How does a small helical protein get a grip on a surface made mostly of loops? At this site, on an archaeal membrane biogenesis protein, tyrosine rings lay among charged side chains and stretches of backbone. A binder had to cover the greasy patches while paying for every polar group it took away from water. Every structure and outcome I describe was a computed prediction, and none came from an assay.

The target sequence was: MLTFSNKPILGMVHLAGDNPHERALEEAEMMLSEGVDGIIVENYHGSVEDVRRTLLHLKDCGGILGLNILPNEFELAFELAQEFNASFIQLDYVAGKYNRASTFDIERFLKIKASHSSDIKVLGGIHPKYYEPVKGSILKDDIEEGMTLASAIVVTGSGTGSETPMQKIKEFRNIMGEYPLIIGAGLNPSNVVEQLSIADGGIVGSCFKPYGRTQEKIERSLVKEFMDEVKKIR

The starting binder, a miniprotein of 85 residues, was: SVEEFFEEIEREAREYGGNDPDSEDLAELRRLVKEALAAAGAESEEEAEEVLAEVLMKELGFQYYQVMFIIDDNPEEFRELIAEV

Predicted starting complex, target first:
Amino acid sequence: MLTFSNKPILGMVHLAGDNPHERALEEAEMMLSEGVDGIIVENYHGSVEDVRRTLLHLKDCGGILGLNILPNEFELAFELAQEFNASFIQLDYVAGKYNRASTFDIERFLKIKASHSSDIKVLGGIHPKYYEPVKGSILKDDIEEGMTLASAIVVTGSGTGSETPMQKIKEFRNIMGEYPLIIGAGLNPSNVVEQLSIADGGIVGSCFKPYGRTQEKIERSLVKEFMDEVKKIR
Amino acid sequence: SVEEFFEEIEREAREYGGNDPDSEDLAELRRLVKEALAAAGAESEEEAEEVLAEVLMKELGFQYYQVMFIIDDNPEEFRELIAEV
């Protein structure tokens, strides 16, 4: 079960490579063995079928299991989470309006969520990387709406691998009070202790990989380096 | 390399894009991208990003986040493309 009191670290599986499923299993085992608390399976480079196949093999392996079905496909995400007993889904956004993106259909979301296990948590982004809020957007209003829809709010900076600005993290925290806040990008060994002194957990992907490239394999030494810093706050 | 950057775009178009290239006109896409970047005379990487996004969204049906994944995963190759035009 996903909880936020221990500041969980959730490792991203991007499904890269010629055999994404087999590579994903190797990567998940590596991350969990180094103390990462859970795994997110995302169709970043692979297909939805790669996600399904990976979830099938991870559903009973221990660790917290979640998924993200791009782009914001929450109905399919709930179906897969329920089928494979995943603890959560991640959505790139759960509130706000963004240039070049569909408006989040709250009514449909709530109907779909209600038709699936109530144990499935939602990690939802607000003003996330790659999504420009429409002119006139108010961060506070969007965060407050997101808090009615998601179990935790995800904060990110400008892009994959880019550090989330400390000032943005503090702004989210101030608006949200004690509501669960997750760092969604840019965590690394040099910033994780400071950022998790404010936030309630993190999603980590690129710093586990050579040069921060999502196509590259996760390297155990990079996972260990990061988790050694996390141990300082546990 | 610039070649590696276009190879990533082509891979995304075949596997994850909103439509398949209908005539394998990937060489034409490469030309359109270079022409658009050259015509815009972008003064920054951010301007070049917007130009590339407009081309790929129009020609391949990409969503904006897909374009940004490609750019952020291949930053050196993207800078080489900008310098080439």

The binder's fourth helix laid Tyr64, Tyr65, Met68, Phe69 and Asp72 across the target's Tyr44, Leu70, Pro71, Arg100, Tyr130 and Tyr131. Its first helix reached the target's His45 and Gln215, its third met Arg100, and its fifth paired with Arg213. A script chose the changes, and each step was compared with the baseline, the best design up to that point. Changes always refer to the binder.

We began with Asp72Glu, in the fourth helix, and the design ranked worse. The aspartate had rested against the target's Tyr130 and hydrogen-bonded to it, whereas the variant could not be placed reliably. Glutamate keeps the charge but adds a methylene, so reach may have mattered here.

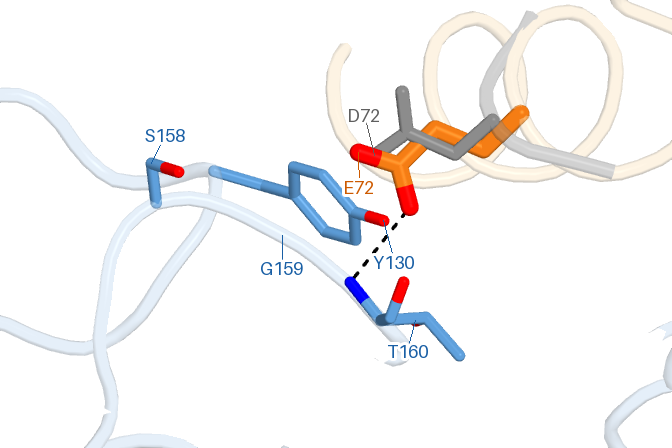
Asp72Glu is shown near the target's Tyr130 and Thr160, with the old side chain in gray, the new one in orange and target residues in blue. Only one of the repeated predictions is pictured each time, with dashes for its possible hydrogen bonds; the discussion ignores those that don't recur across predictions.

Glu50Asp, in the third helix, left computed binding about the same. The glutamate had formed a salt bridge with the target's Arg100. The variant's position on the target was uncertain, so I cannot say whether the shorter acid kept that pairing.

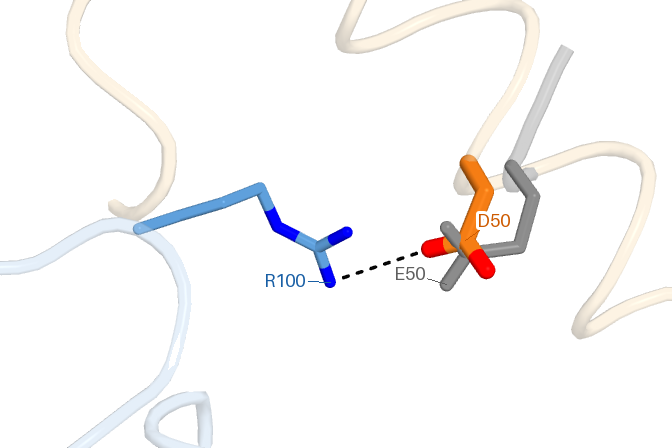
Glu50Asp is shown with the target's Arg100.

Glu8Asp and Tyr64His came together, and the ranking hardly moved. In the first helix, Asp8 only grazed the target's Gln215, where glutamate had made a hydrogen bond. Tyr64 had leaned on the target's Arg100 and Tyr130; histidine kept to Arg100 and hydrogen-bonded to it. The binder's Met57 lost Arg100 while its Glu12 found His45, so gains may have offset losses.

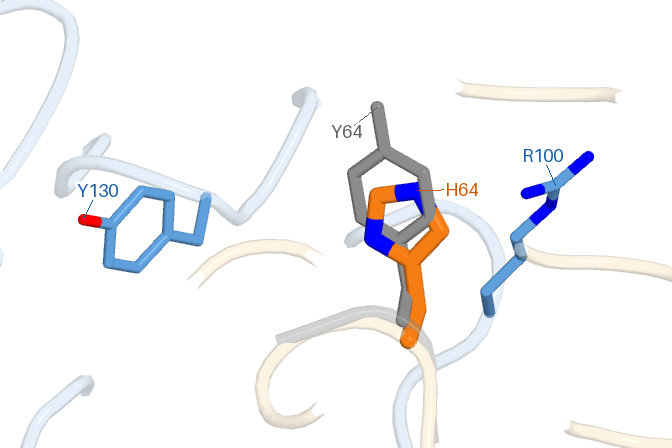
Tyr64His is shown with the target's Arg100 and Tyr130.

Met68Ala with Asp72Asn was expected to reduce affinity. Both original residues had touched the target's Tyr130, and no dependable arrangement emerged without them. One change removed most of a hydrophobic side chain and the other removed a charge, and either could have been responsible.

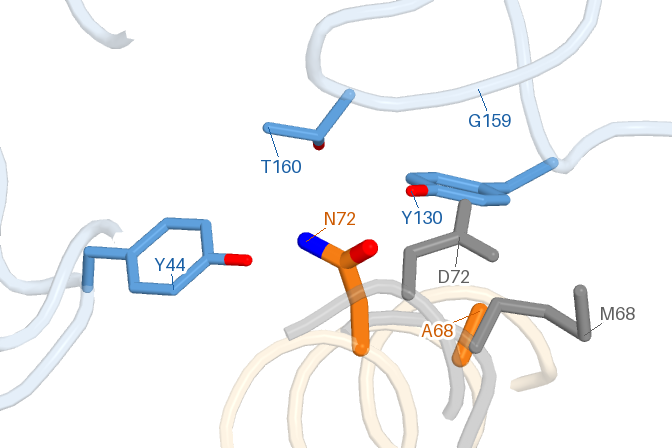
Asp72Asn and Met68Ala are shown near the target's Tyr44, Tyr130 and Thr160.

With Tyr16Trp and Gln63Ala, predicted affinity was essentially unchanged. In the first helix, tyrosine had hydrogen-bonded to the backbone of the target's His45, and tryptophan bonded to that of Tyr44 instead. Both rings carry a donor, which may explain the tolerance. Ala63, in the loop before the fourth helix, gave up glutamine's contact with the target's Pro71. Elsewhere, the binder's Glu12 and Asp73 gained contacts while Met57 and Tyr64 lost some.

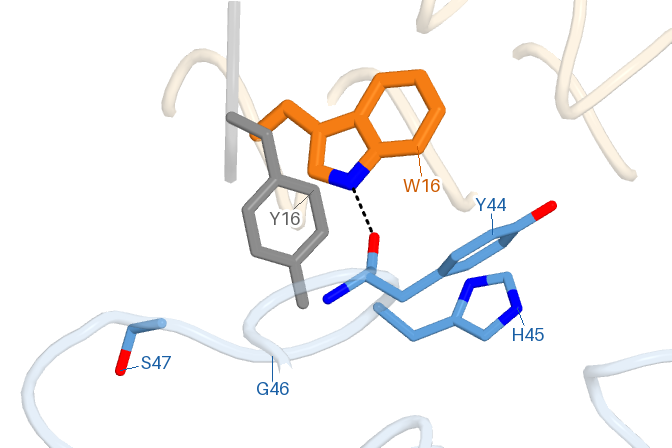
Tyr16Trp is shown beside the target's loop from Tyr44 to Ser47.

Asp73Gln, in the fourth helix, also ranked level with the baseline. The aspartate had hydrogen-bonded to the target's Thr214, while glutamine merely brushed Tyr130 and Thr160. The first helix picked up contacts with the target's Tyr44 and His45, as the binder's Tyr64 and Phe69 shed some of theirs. The Thr214 bond seemed replaceable.

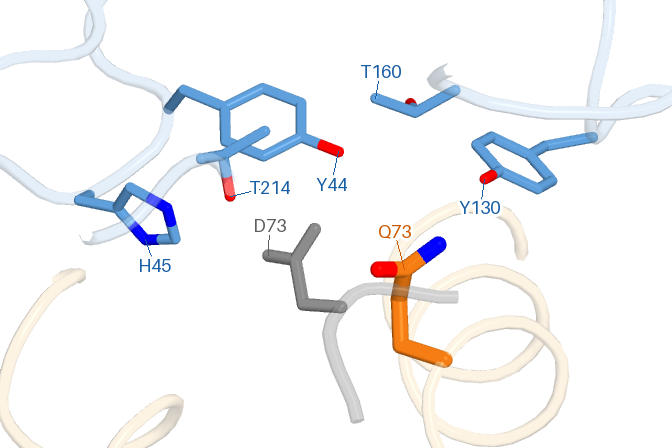
Asp73Gln is shown with the target's Tyr130, Thr160 and Thr214.

When Tyr64Met was tried, computed binding went down. The tyrosine's contacts with the target's Arg100 and Tyr130 gave way to a complex too uncertain to read. Since histidine had been tolerated here, I inferred that a flat ring suited the arginine's planar guanidinium better than a flexible chain did.

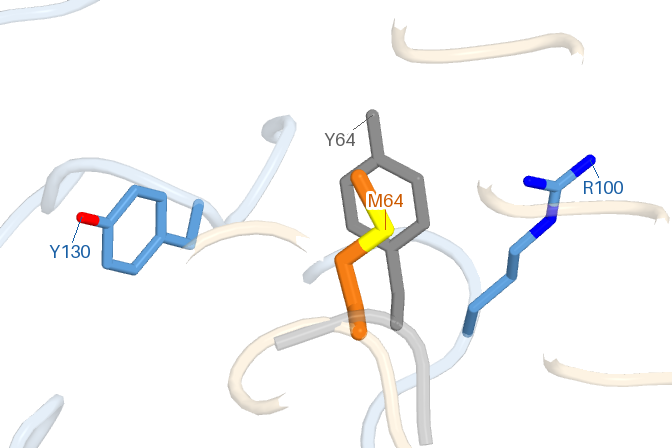
Tyr64Met is shown with the target's Arg100 and Tyr130.

Glu8Gln made no appreciable difference to predicted binding. Like aspartate before it, glutamine traded the hydrogen bond with the target's Gln215 for a glancing contact. That bond probably contributed little, as often happens where water competes for both partners.

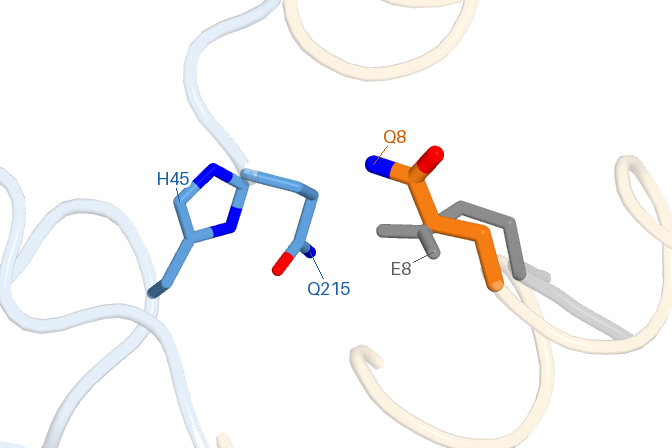
Glu8Gln is shown with the target's His45 and Gln215.

The design carrying Arg11Leu and Met68Ile was predicted to bind more weakly. Arg11, in the first helix, had hydrogen-bonded to the target's His45, and Met68 had lain against Tyr130. Leucine's side chain cannot make that bond, and branched isoleucine is less adaptable than methionine. With two changes and no trustworthy geometry, the cause remained open.

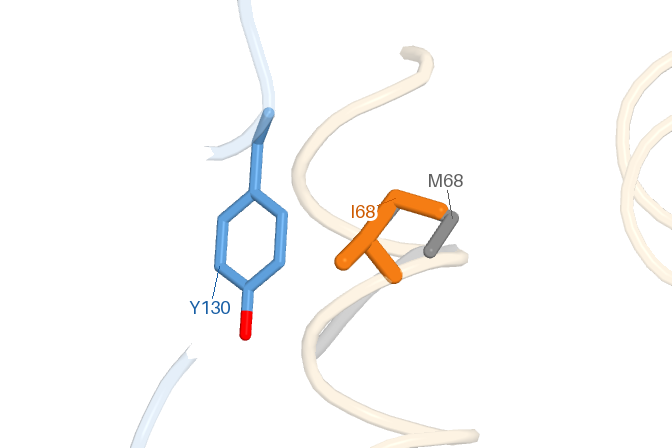
Met68Ile is shown near the target's Tyr130, with the variant superimposed on the earlier design's pose.

Glu12Arg, in the first helix, was expected to enhance affinity. The glutamate had held no lasting contact with the target, whereas arginine hydrogen-bonded to the backbone of its Tyr44. A long side chain tipped with donors can reach a carbonyl that a carboxylate cannot satisfy, which plausibly explained the gain. This design became the baseline.

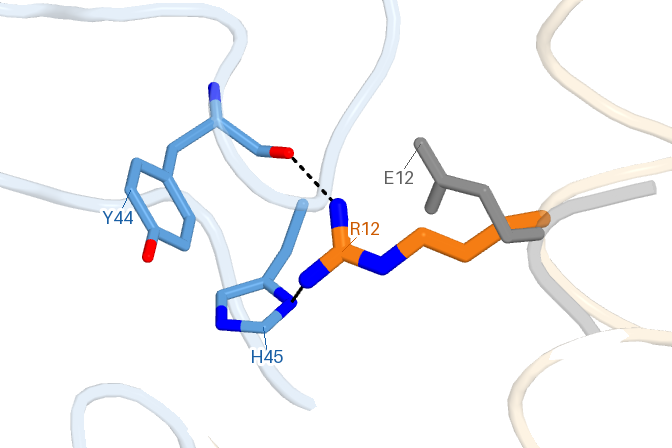
Glu12Arg is shown with the target's Tyr44 and His45.

Met57Leu, in the third helix, ranked worse. Methionine had lain against the target's Arg100, and the shorter, branched leucine did not stay in contact. Reach may have been the problem, although earlier variants had lost the same contact without a net penalty, so that loss was an incomplete explanation.

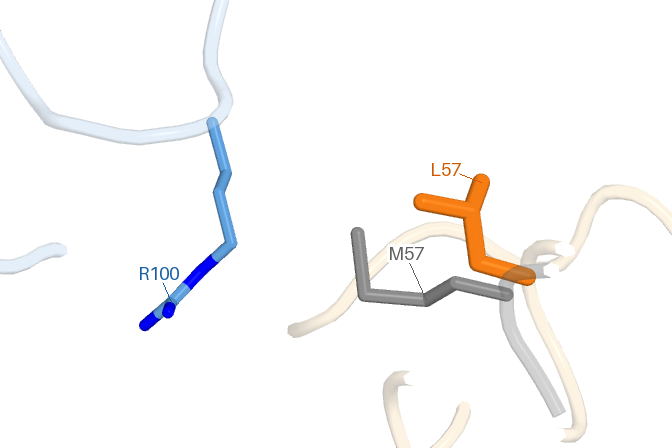
Met57Leu is shown with the target's Arg100.

Next came Glu15Lys with Ile82Val, and computed binding went up. Glu15, in the first helix, had only skimmed the target's His45. Lysine lay along His45 and Gly46 and hydrogen-bonded to the backbone of Asn43 and Gly46, while the binder's Asn74 gained a bond to Gln215. Position 82, in the fifth helix, had no persistent target contact with either residue. The lysine was thus the likelier contributor, though it was never tested alone. Both changes were carried forward.

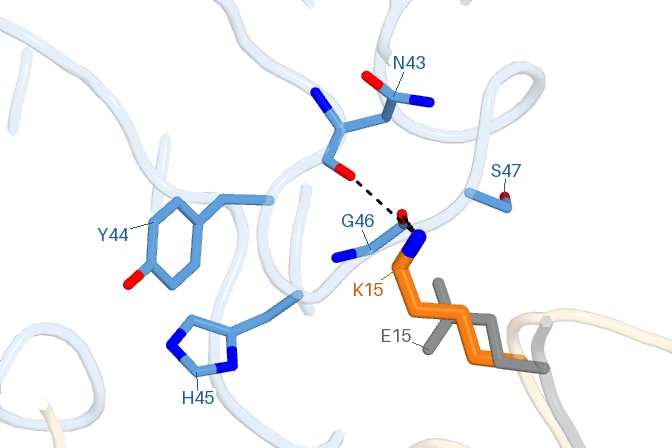
Glu15Lys is shown beside the target's loop from Asn43 to Ser47.

Met68Phe with Glu77Tyr was predicted to bind far more weakly. Met68 had touched the target's Tyr130, and Glu77, in the fifth helix, had formed a salt bridge with Arg213. The variant could not be positioned with confidence. A rigid ring may have crowded Tyr130, or losing the charge may have hurt, and this step could not distinguish the two.

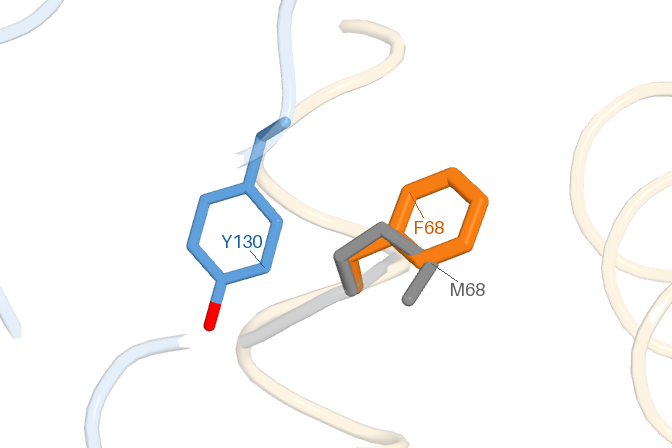
Met68Phe is shown with the target's Tyr130.

Gln63Ser left the ranking much as it was. Serine touched the target's Pro71 just as glutamine had, suggesting that length was unnecessary here. The binder's Arg11 and Arg12 gained hydrogen bonds to the loop bearing Tyr44 and His45, while its Tyr65, Asn74 and Glu77 lost contacts. Glu77's salt bridge was among them, so that pairing did not look indispensable.

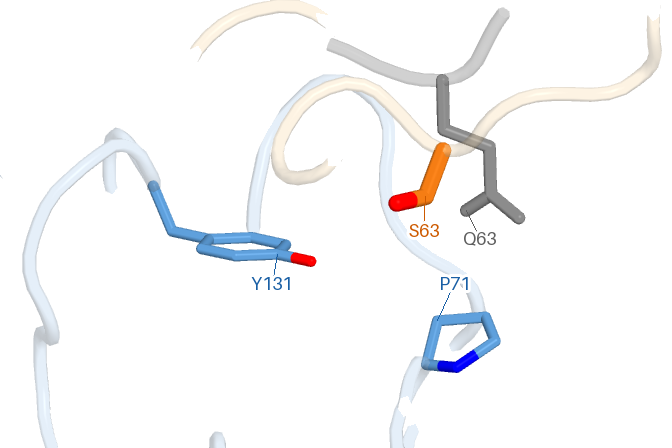
Gln63Ser is shown with the target's Pro71 and Tyr131.

With Tyr65Gln, in the fourth helix, the binder was predicted to bind more tightly. The tyrosine had covered the target's Leu70, Pro71 and Tyr131. Glutamine sat against Tyr130 and Tyr131 and hydrogen-bonded to Asp92 and Tyr131. What had looked like a hydrophobic patch also offered polar partners, and a slim amide apparently served them better. The binder's Arg11 and Arg12 also gained bonds to the Tyr44 loop, though Asn74 let go of Gln215. The change joined the baseline.

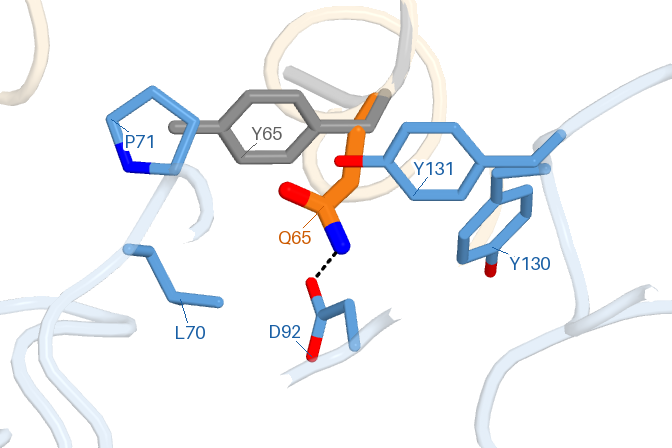
Tyr65Gln is shown with the target's Leu70, Pro71, Asp92, Tyr130 and Tyr131.

Glu50Asn with Pro75Ala had no clear effect on computed binding. Asparagine replaced the salt bridge to the target's Arg100 with a hydrogen bond, and neither residue at position 75, in the fifth helix, engaged the target consistently. Taken with the earlier aspartate, this suggested that a polar partner sufficed at position 50.

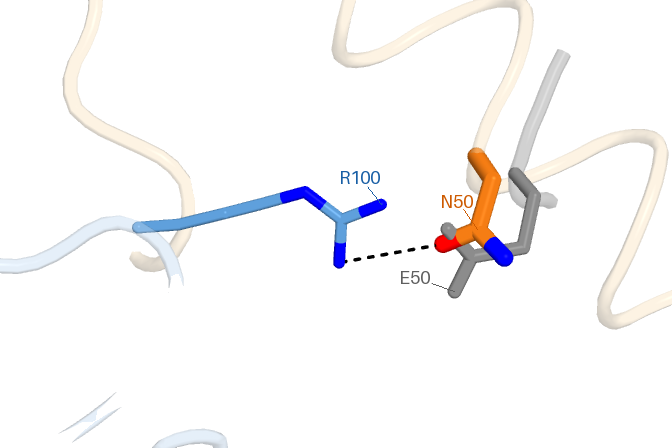
Glu50Asn is shown with the target's Arg100.

Asp25Glu together with Gln63Ala ranked better. Position 25, in the second helix, made no sustained target contact before or after, and alanine touched the target's Pro71 as glutamine had. The contacts did not explain this result. Glutamate generally favors helices more than aspartate does, but neither change was isolated, and Gln63Ala had earlier been part of a neutral pair. Both were kept.

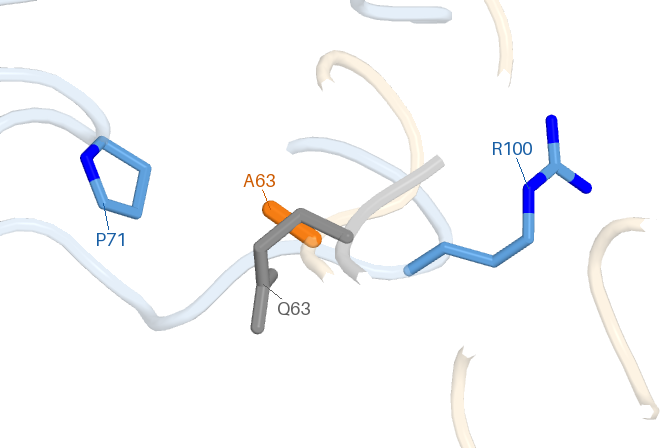
Gln63Ala is shown with the target's Pro71 and Arg100.

That design was the best overall. It combined Glu12Arg, Glu15Lys, Asp25Glu, Gln63Ala, Tyr65Gln and Ile82Val, and it ranked far better than the start, with a confidently predicted interface. In this model, the binder's Lys15 lay against the target's Gly46 and Ser47 and formed a salt bridge with its Asp50.

The final sequence was: SVEEFFEEIERRARKYGGNDPDSEELAELRRLVKEALAAAGAESEEEAEEVLAEVLMKELGFAYQQVMFIIDDNPEEFRELVAEV

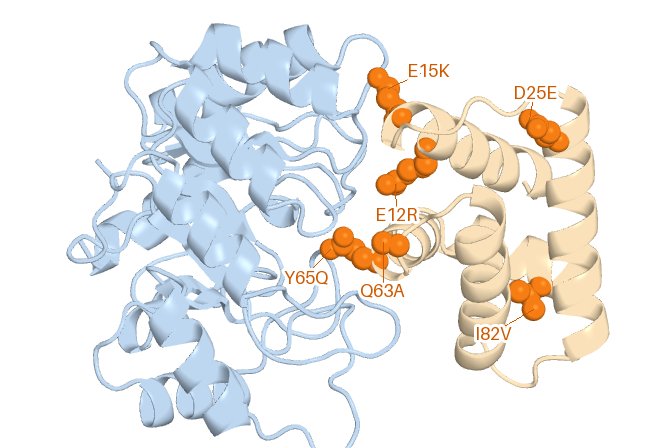
The whole final complex is shown with the target in pale blue, the binder in pale orange and the side chains that differ from the start as orange spheres.

So what did this target want? Along the binder's first helix, the predictions favored long, positively charged donors in place of acids at position 12 and probably 15, facing the target's loop from Asn43 to Ser47, with Arg11 and Tyr16 adding hydrogen bonds. In the fourth helix, they favored glutamine at 65, reaching the target's Asp92, and retained Met68, Phe69 and Asp72 around Tyr130, although Phe69 was never varied. Against the target's Arg100, they favored a ring at 64, methionine at 57 and a polar group at 50. Positions 8, 63 and 73 were more forgiving.

The predictions argued against lengthening Asp72, putting methionine at 64 or putting leucine at 57. Replacing Met68 also looked risky, since every design that did so ranked worse, though always with a second change alongside. Overall, they favored preserving the close fit around the target's Tyr130 and Arg100 while supplying donors to its loop backbone and acidic side chains.